# Side-chain changes in a nanobody directed at a MoaD/ThiS family protein

This site posed a problem of mixed chemistry. A strand and a neighbouring helix offered nonpolar side chains interspersed with charged ones, so a binder had to cover greasy surface while satisfying backbone groups and accommodating glutamate and lysine. The target was a MoaD/ThiS family protein from the TACK group of archaea, and the binder was a 125-residue nanobody. All structures and binding effects described here were computed, not measured.

Target sequence: MKEIKVRIYPDLKNVMVIEVNTLSVKEVLETLKDVLKLQGQYVIVKNGKILGDEEYISNHDEITLVPVIEGG

Starting nanobody: QVQLVESGGGSVQAGGSLRLSCVASGDTFSLQMMGWFRQAPGKEREGVAALMVGNNIEYYADSVKGRFTVSLDNAKNTVYLQMNSLKPEDTALYYCAASDTVTYRWHRPEAYDYWGQGTQVTVSA

In silico complex, binder last:
Amino acid sequence: MKEIKVRIYPDLKNVMVIEVNTLSVKEVLETLKDVLKLQGQYVIVKNGKILGDEEYISNHDEITLVPVIEGG
Amino acid sequence: QVQLVESGGGSVQAGGSLRLSCVASGDTFSLQMMGWFRQAPGKEREGVAALMVGNNIEYYADSVKGRFTVSLDNAKNTVYLQMNSLKPEDTALYYCAASDTVTYRWHRPEAYDYWGQGTQVTVSA
Repeated sequence: MKEIKVRIYPDLKNVMVIEVNTLSVKEVLETLKDVLKLQGQYVIVKNGKILGDEEYISNHDEITLVPVIEGG
Repeated sequence: QVQLVESGGGSVQAGGSLRLSCVASGDTFSLQMMGWFRQAPGKEREGVAALMVGNNIEYYADSVKGRFTVSLDNAKNTVYLQMNSLKPEDTALYYCAASDTVTYRWHRPEAYDYWGQGTQVTVSA
């Protein structure tokens, strides 16, 4: 079973343990948007770095979802 | 260890309503999802509704959307299933389930660690 620890910016004190099917960043984002019913666009941040769609995370990683806000 | 006990089942005519309750006891602090399943005779157990503990995200099977509502009373460690506009096809044994992990597979029995023994709901035409 693959699971990760997830926070959603700006609520960094609330950590969720979430089962995922794969560890690719692209598919993890799709899964998390569905499970958490998120609207809009998000990026995965791990260890202070934004991860690209082609990257992978590891089982038991801790990540943060950060909304991409289109603003002026 | 978590124990789940369902109640509130019974017989009702089509169009009626029932409210199921599931009381959780034991080591409930680790629970992250709670849900309701049902199994009619000769069918597989299917997910009906679920909720994520703490943030009120709710999940529903298409067959019950708009008719059923899941809710949680944290003070009583109790999850409810309000069933309105009941149909004969809703007749089944209803189970409460709980998990220590949030899952994309909320409707699959394999995603849940703890189970109740079930409460019967019978809907007559």

Residues were numbered sequentially along each chain, without an antibody numbering scheme. Initially, binder CDR3 residues 101 to 105 lay along the target strand at Val17, Ile18 and Glu19, reaching Asn21 and Thr31. Binder CDR2 met target Val35 and Leu36 in the helix and Lys37 just beyond it. Every change was made in the binder, starting from the baseline, the best design up to that round.

## Round 1: Tyr59Lys + Arg105Pro

Tyr59Lys + Arg105Pro was predicted to underperform the baseline. In CDR2, Tyr59 had hydrogen-bonded to the target Val35 backbone and rested against Lys37, while Arg105 in CDR3 had formed a salt bridge with target Glu19. The variant could not be placed reliably. Lysine beside Lys37 may have been repulsive, and proline could not form the salt bridge, but the two effects were not separable.

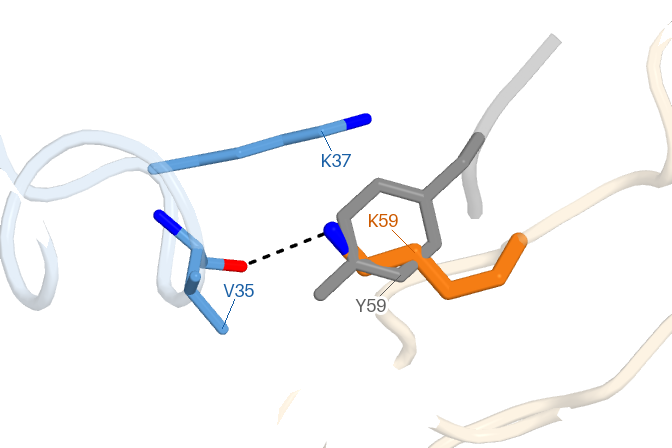
Tyr59Lys near target Val35 and Lys37, with the old side chain gray, the new one orange and target residues blue. Dashes in these pictures mark polar contacts in a single prediction; some don't hold up in repeat predictions, and the text doesn't count them.

## Round 2: Met52Val + Tyr104Thr

With Met52Val + Tyr104Thr, modelled binding worsened. Binder Met52 had lain against target Leu36, and Tyr104 had covered target Glu19, Val20, Asn21 and Thr31. Both replacements were shorter and may have left gaps, although no dependable complex emerged to show this.

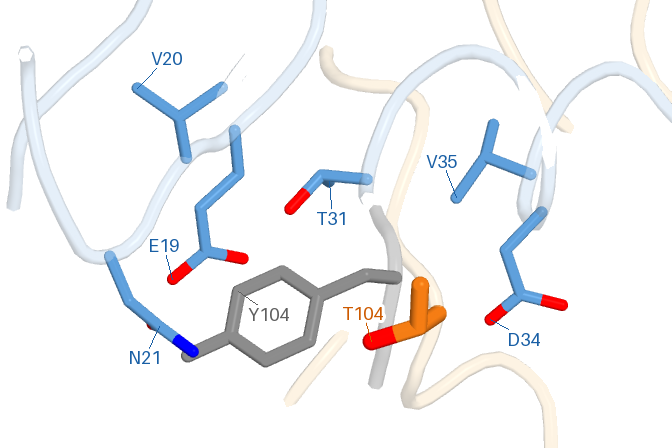
Tyr104Thr with target Glu19, Val20, Asn21, Thr31 and Val35.

## Round 3: Thr103Ser

In the Thr103Ser variant, predicted binding was far stronger than in the baseline. Serine kept the hydrogen bond to target Glu19 and also nestled against that residue. Binder Tyr104 gained a backbone-to-backbone hydrogen bond with Glu19 and another bond to Asn21, although binder Glu58 lost its backbone bond to target Lys37. Removing a methyl group plausibly let CDR3 settle closer to the strand. This variant became the baseline.

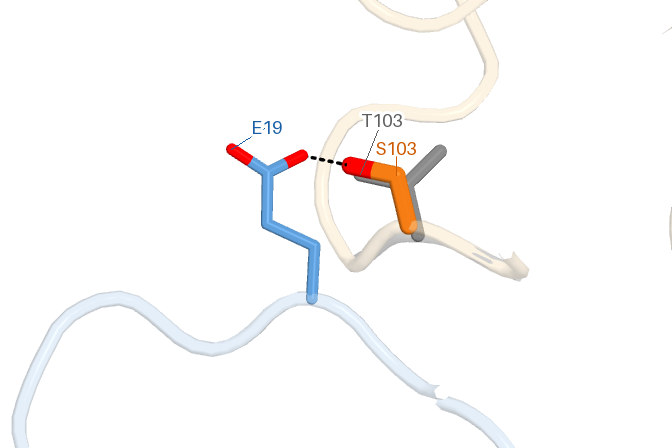
Thr103Ser beside target Glu19.

## Round 4: Ile57Val + Tyr104Lys

Our model estimated that Ile57Val + Tyr104Lys greatly diminished binding. The shorter valine in CDR2 retained target Lys37 but lost Leu36. Lysine only grazed target Asn21, Thr31 and Val35, giving up the tyrosine's broad contact and hydrogen bonds. Gains elsewhere, including a hydrogen bond from binder Thr101 to target Glu3, apparently did not compensate.

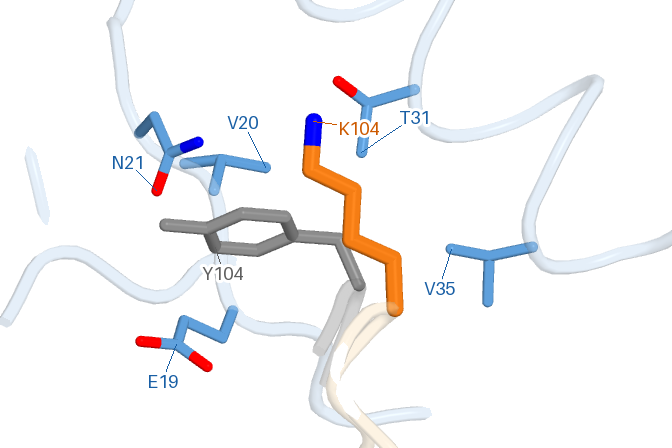
Tyr104Lys with target Glu19, Val20, Asn21, Thr31 and Val35.

## Round 5: Tyr104Arg + Arg105His

Tyr104Arg + Arg105His roughly matched the baseline in the prediction. Arg104 gave up the tyrosine's hydrogen bonds but lay against target Thr31 and formed a salt bridge with Asp34. His105 made no lasting contact, so the salt bridge to target Glu19 disappeared. One ion pair may have offset the other, and the baseline was retained.

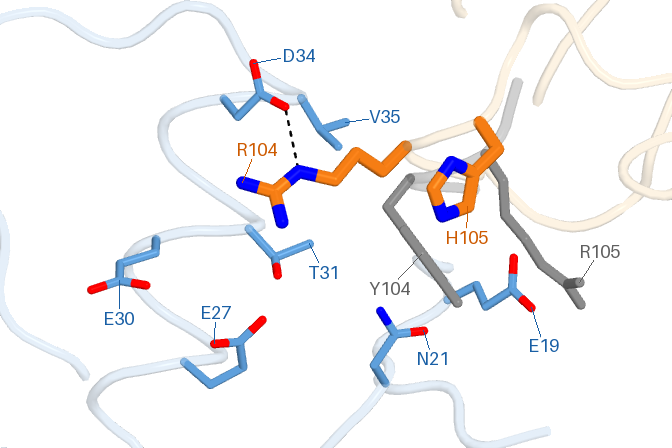
Tyr104Arg + Arg105His with target residues including Glu19, Thr31 and Asp34.

## Round 6: Tyr59Gln + Tyr104Trp

With Tyr59Gln + Tyr104Trp, computed binding worsened sharply. The changes removed the ring that had met target Val35 and Lys37 and enlarged the one spanning Glu19 to Asn21. Lost contact or added crowding could have been responsible, but the variant's position on the target was too uncertain to tell.

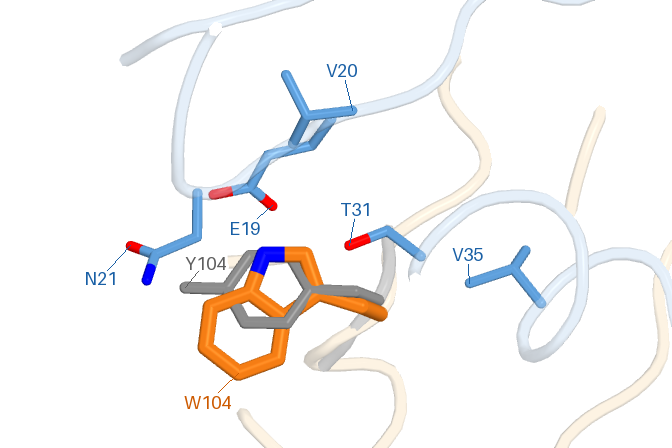
Tyr104Trp with target Glu19, Val20, Asn21, Thr31 and Val35.

## Round 7: Ile57Glu + Tyr104Leu

The Ile57Glu + Tyr104Leu variant was expected to bind far more weakly than the baseline. Glutamate introduced charge where isoleucine had touched target Leu36 and Lys37, and leucine lacked the tyrosine's ring and hydroxyl near target Asn21. A carboxylate against Leu36 could have been costly despite the nearby lysine, but no trustworthy arrangement was obtained.

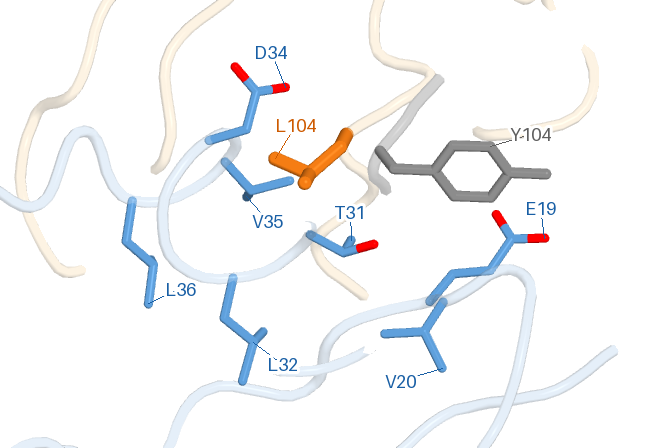
Tyr104Leu laid onto the earlier design's pose, with target residues including Glu19, Thr31 and Val35.

## Round 8: Thr101Val + Val102Ile

Our model estimated that Thr101Val + Val102Ile boosted binding. Val101 kept the threonine's contacts with target Val17, Ile18 and Glu19. Ile102 preserved the backbone pairing with Val17 and Glu19 and extended its side-chain contact from Ile18 to Met16. Elsewhere, binder Met52 reached target Val35 and Glu58 regained its bond to Lys37, while Tyr104 lost its backbone bond to Glu19. Both changes added nonpolar character while keeping the β-branching that suits strands, which may explain their joint benefit. Both entered the baseline.

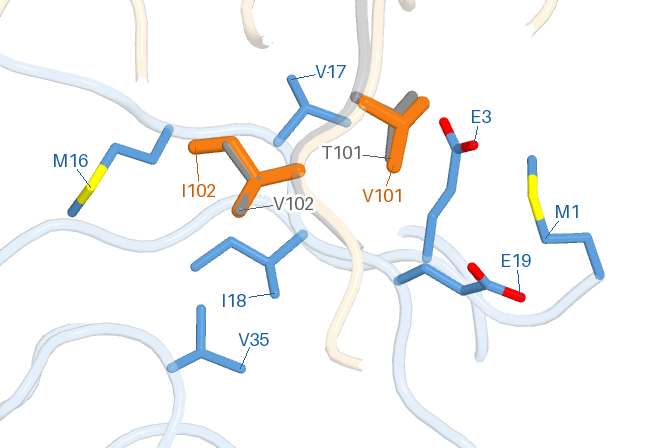
Thr101Val + Val102Ile with target residues including Met16, Val17, Ile18 and Glu19.

## Round 9: Ser30Arg

Ser30Arg was predicted to perform about as well as the baseline. Neither side chain at this CDR1 position made persistent contact with the target, so the added charge presumably had no partner. The change was not kept.

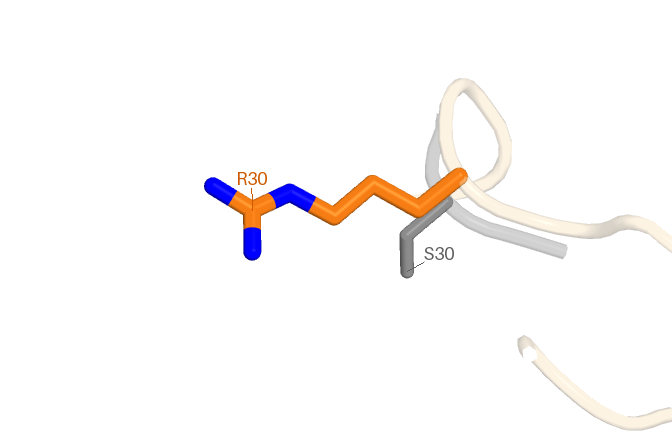
Ser30Arg, with no target residue close enough to be drawn.

## Round 10: Asp100Arg + Tyr104Pro

With Asp100Arg + Tyr104Pro, modelled binding improved. Binder residue 100 only brushed target Val17 before and after. Pro104 kept contact with target Glu19 and Thr31 and exchanged Val20 and Asn21 for Val35, while binder Ser103 lay less closely against Glu19. Proline may have stiffened CDR3, or the charge reversal may have suited the acidic target residues Glu3 and Glu19. The contacts did not settle this, and both changes were carried forward.

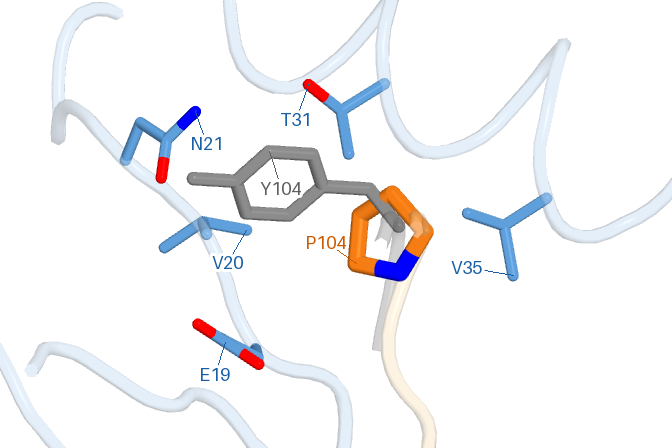
Tyr104Pro with target Glu19, Val20, Asn21, Thr31 and Val35.

## Round 11: Gln32Asp + Gly54Ala

In the Gln32Asp + Gly54Ala variant, predicted binding was much weaker than in the baseline. Gln32 in CDR1 had lain across target Met16 and Val17 and hydrogen-bonded to the Val17 backbone, whereas aspartate kept only the bond. In CDR2, Gly54 had skimmed target Asn14, and alanine now met Met16. A short, charged side chain beside a nonpolar patch seemed the likelier liability.

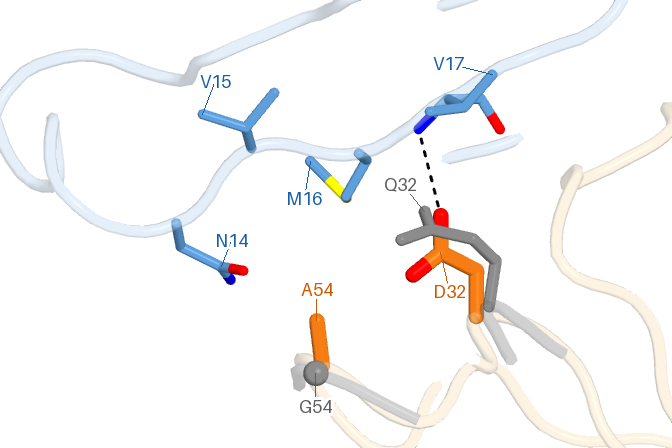
Gln32Asp + Gly54Ala with target Asn14, Val15, Met16 and Val17.

## Round 12: Val101Tyr + Arg105Tyr

Our model estimated that Val101Tyr + Arg105Tyr diminished binding. Tyr101 touched target Met1 and Val17 but abandoned Ile18 and Glu19. Tyr105 gained contact and a hydrogen bond with target Asn21, whereas Arg105 had by then lacked any stable partner. The poorer fit along the strand probably outweighed this peripheral gain.

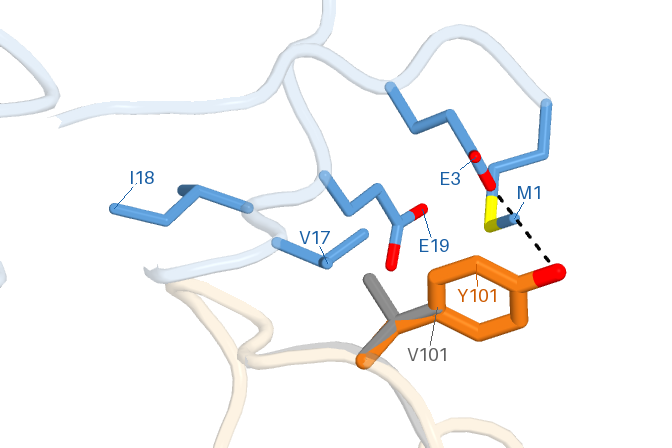
Val101Tyr with target Met1, Glu3, Val17, Ile18 and Glu19.

## Round 13: Ile57Val + Ser103Thr

Ile57Val + Ser103Thr fell short of the baseline in the prediction. This time valine retained both target Leu36 and Lys37. Thr103 kept the hydrogen bond to target Glu19 and pressed against it, but binder Pro104 lost contact with that residue. The result agreed with the preference for serine in round 3, although a cost from Val57 could not be excluded.

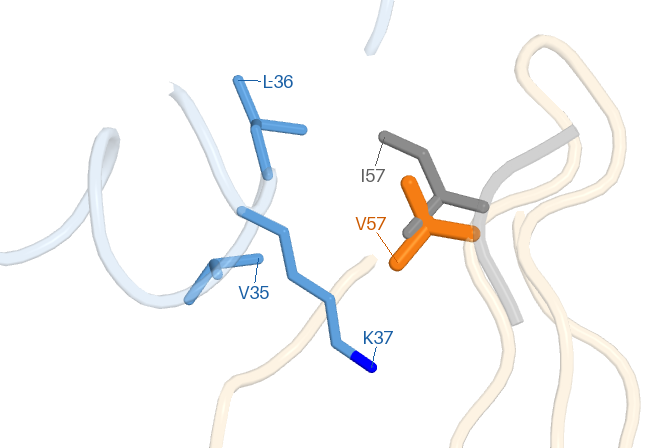
Ile57Val with target Val35, Leu36 and Lys37.

## Round 14: Ile102Tyr

With Ile102Tyr, computed binding worsened greatly. Isoleucine had fitted against target Met16 and Ile18 while its backbone paired with Val17 and Glu19. The tyrosine variant yielded no credible binding geometry, suggesting that the ring was too large to fit while that pairing held.

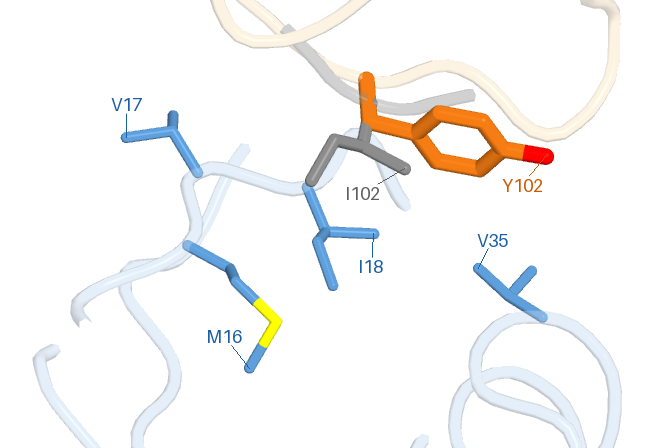
Ile102Tyr with target Met16, Val17, Ile18 and Val35.

## Round 15: Met52Leu + Gly54Ala

The Met52Leu + Gly54Ala variant was expected to bind more strongly than the baseline. Leucine touched target Val35 and Leu36 more lightly than methionine had, while alanine replaced a glancing contact with target Asn14 by a firmer one with Met16. The added methyl group was a plausible contributor, though it was not tested alone, and its presence here pointed further to Asp32 as the problem in round 11. Both changes joined the baseline.

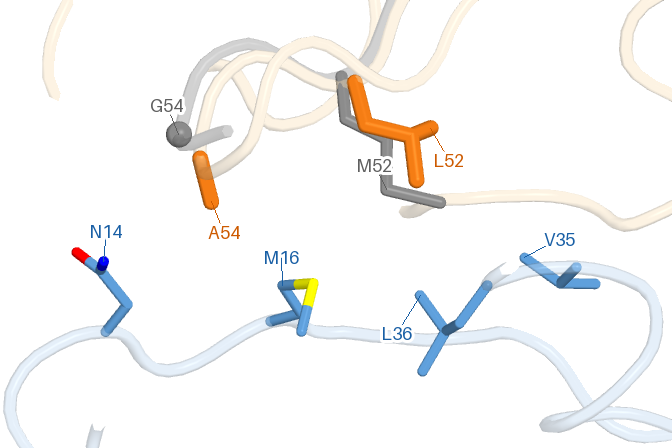
Met52Leu + Gly54Ala with target Asn14, Met16, Val35 and Leu36.

## Round 16: Gln32His + Glu58Arg

Our model estimated that Gln32His + Glu58Arg reduced binding. Histidine still covered target Met16 and Val17 but lost the hydrogen bond to the Val17 backbone. Arg58 kept its backbone bond to target Lys37, although it brought like charges closer. Either effect could have accounted for the decline.

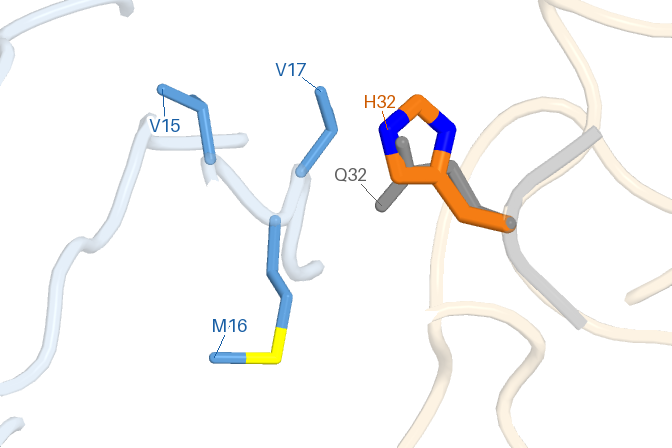
Gln32His with target Val15, Met16 and Val17.

## Round 17: Ala54Val + Ile102Leu

Ala54Val + Ile102Leu was predicted to underperform the baseline by a wide margin. Val54 still touched target Met16, and Leu102 kept the isoleucine's partners and backbone bonds. Nearby, binder Ser103 gained close contact with target Glu19 as Pro104 lost it. These small shifts did not explain so large a drop.

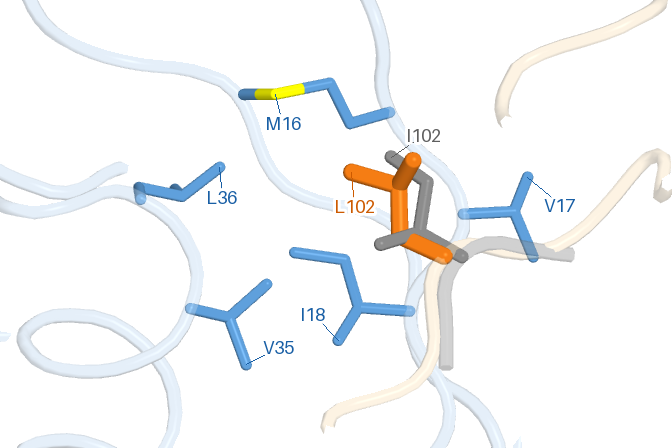
Ile102Leu with target Met16, Val17, Ile18, Val35 and Leu36.

## Round 18: Ala54Val

With Ala54Val alone, modelled binding held about steady. Valine kept target Met16 and added Asn14 without evident benefit, so alanine was retained. This implicated Ile102Leu in round 17, perhaps because leucine lacked the β-branched shape shared by valine and isoleucine.

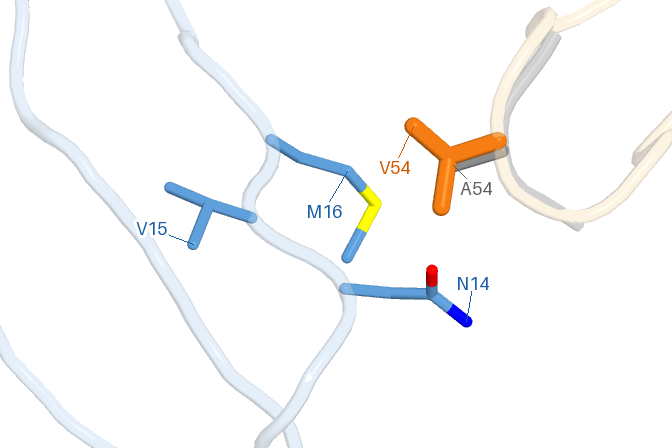
Ala54Val with target Asn14, Val15 and Met16.

## The resulting design

The best design was the round 15 variant, carrying Met52Leu + Gly54Ala + Asp100Arg + Thr101Val + Val102Ile + Thr103Ser + Tyr104Pro. It was predicted to bind far better than the starting nanobody, and its interface was modelled with confidence.

Final nanobody: QVQLVESGGGSVQAGGSLRLSCVASGDTFSLQMMGWFRQAPGKEREGVAALLVANNIEYYADSVKGRFTVSLDNAKNTVYLQMNSLKPEDTALYYCAASRVISPRWHRPEAYDYWGQGTQVTVSA

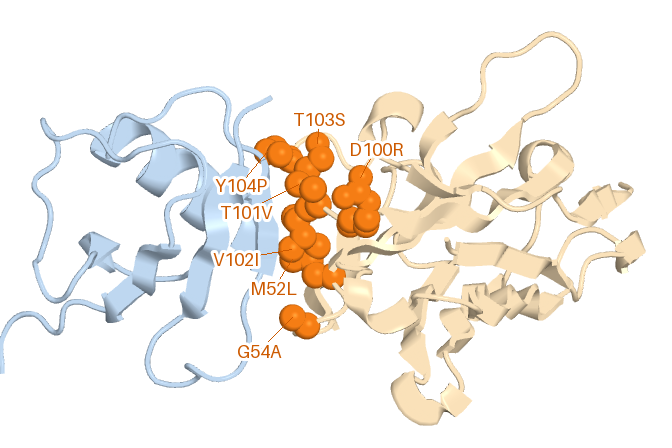
The whole final complex, with the target pale blue, the binder pale orange and side chains that differ from the start as orange spheres.

## What the predictions favored for this target

The predictions favored a compact CDR3 paired with the target strand from Met16 to Glu19. They preferred β-branched, nonpolar side chains at binder positions 101 and 102, with Val101 and Ile102 the best pair tried. A small hydroxyl-bearing Ser103, bonded to target Glu19, gave the clearest single gain. Pro104 was favored together with Arg100, although position 104 was never varied alone.

Around this core, the preferred design used Gln32 both to cover target Met16 and Val17 and to bond to the Val17 backbone. It placed a small nonpolar residue at 54 against Met16, alongside Leu52. Ile57, the Glu58 backbone and Tyr59 held the target segment from Val35 to Lys37.

The predictions argued most directly against tyrosine or leucine at 102 and threonine at 103. Evidence from paired changes also disfavored tyrosine at 101, aspartate or histidine at 32, replacement of residues 57 to 59, and threonine, lysine, tryptophan or leucine at 104. Added charge at 30 and extra bulk at 54 brought no computed benefit.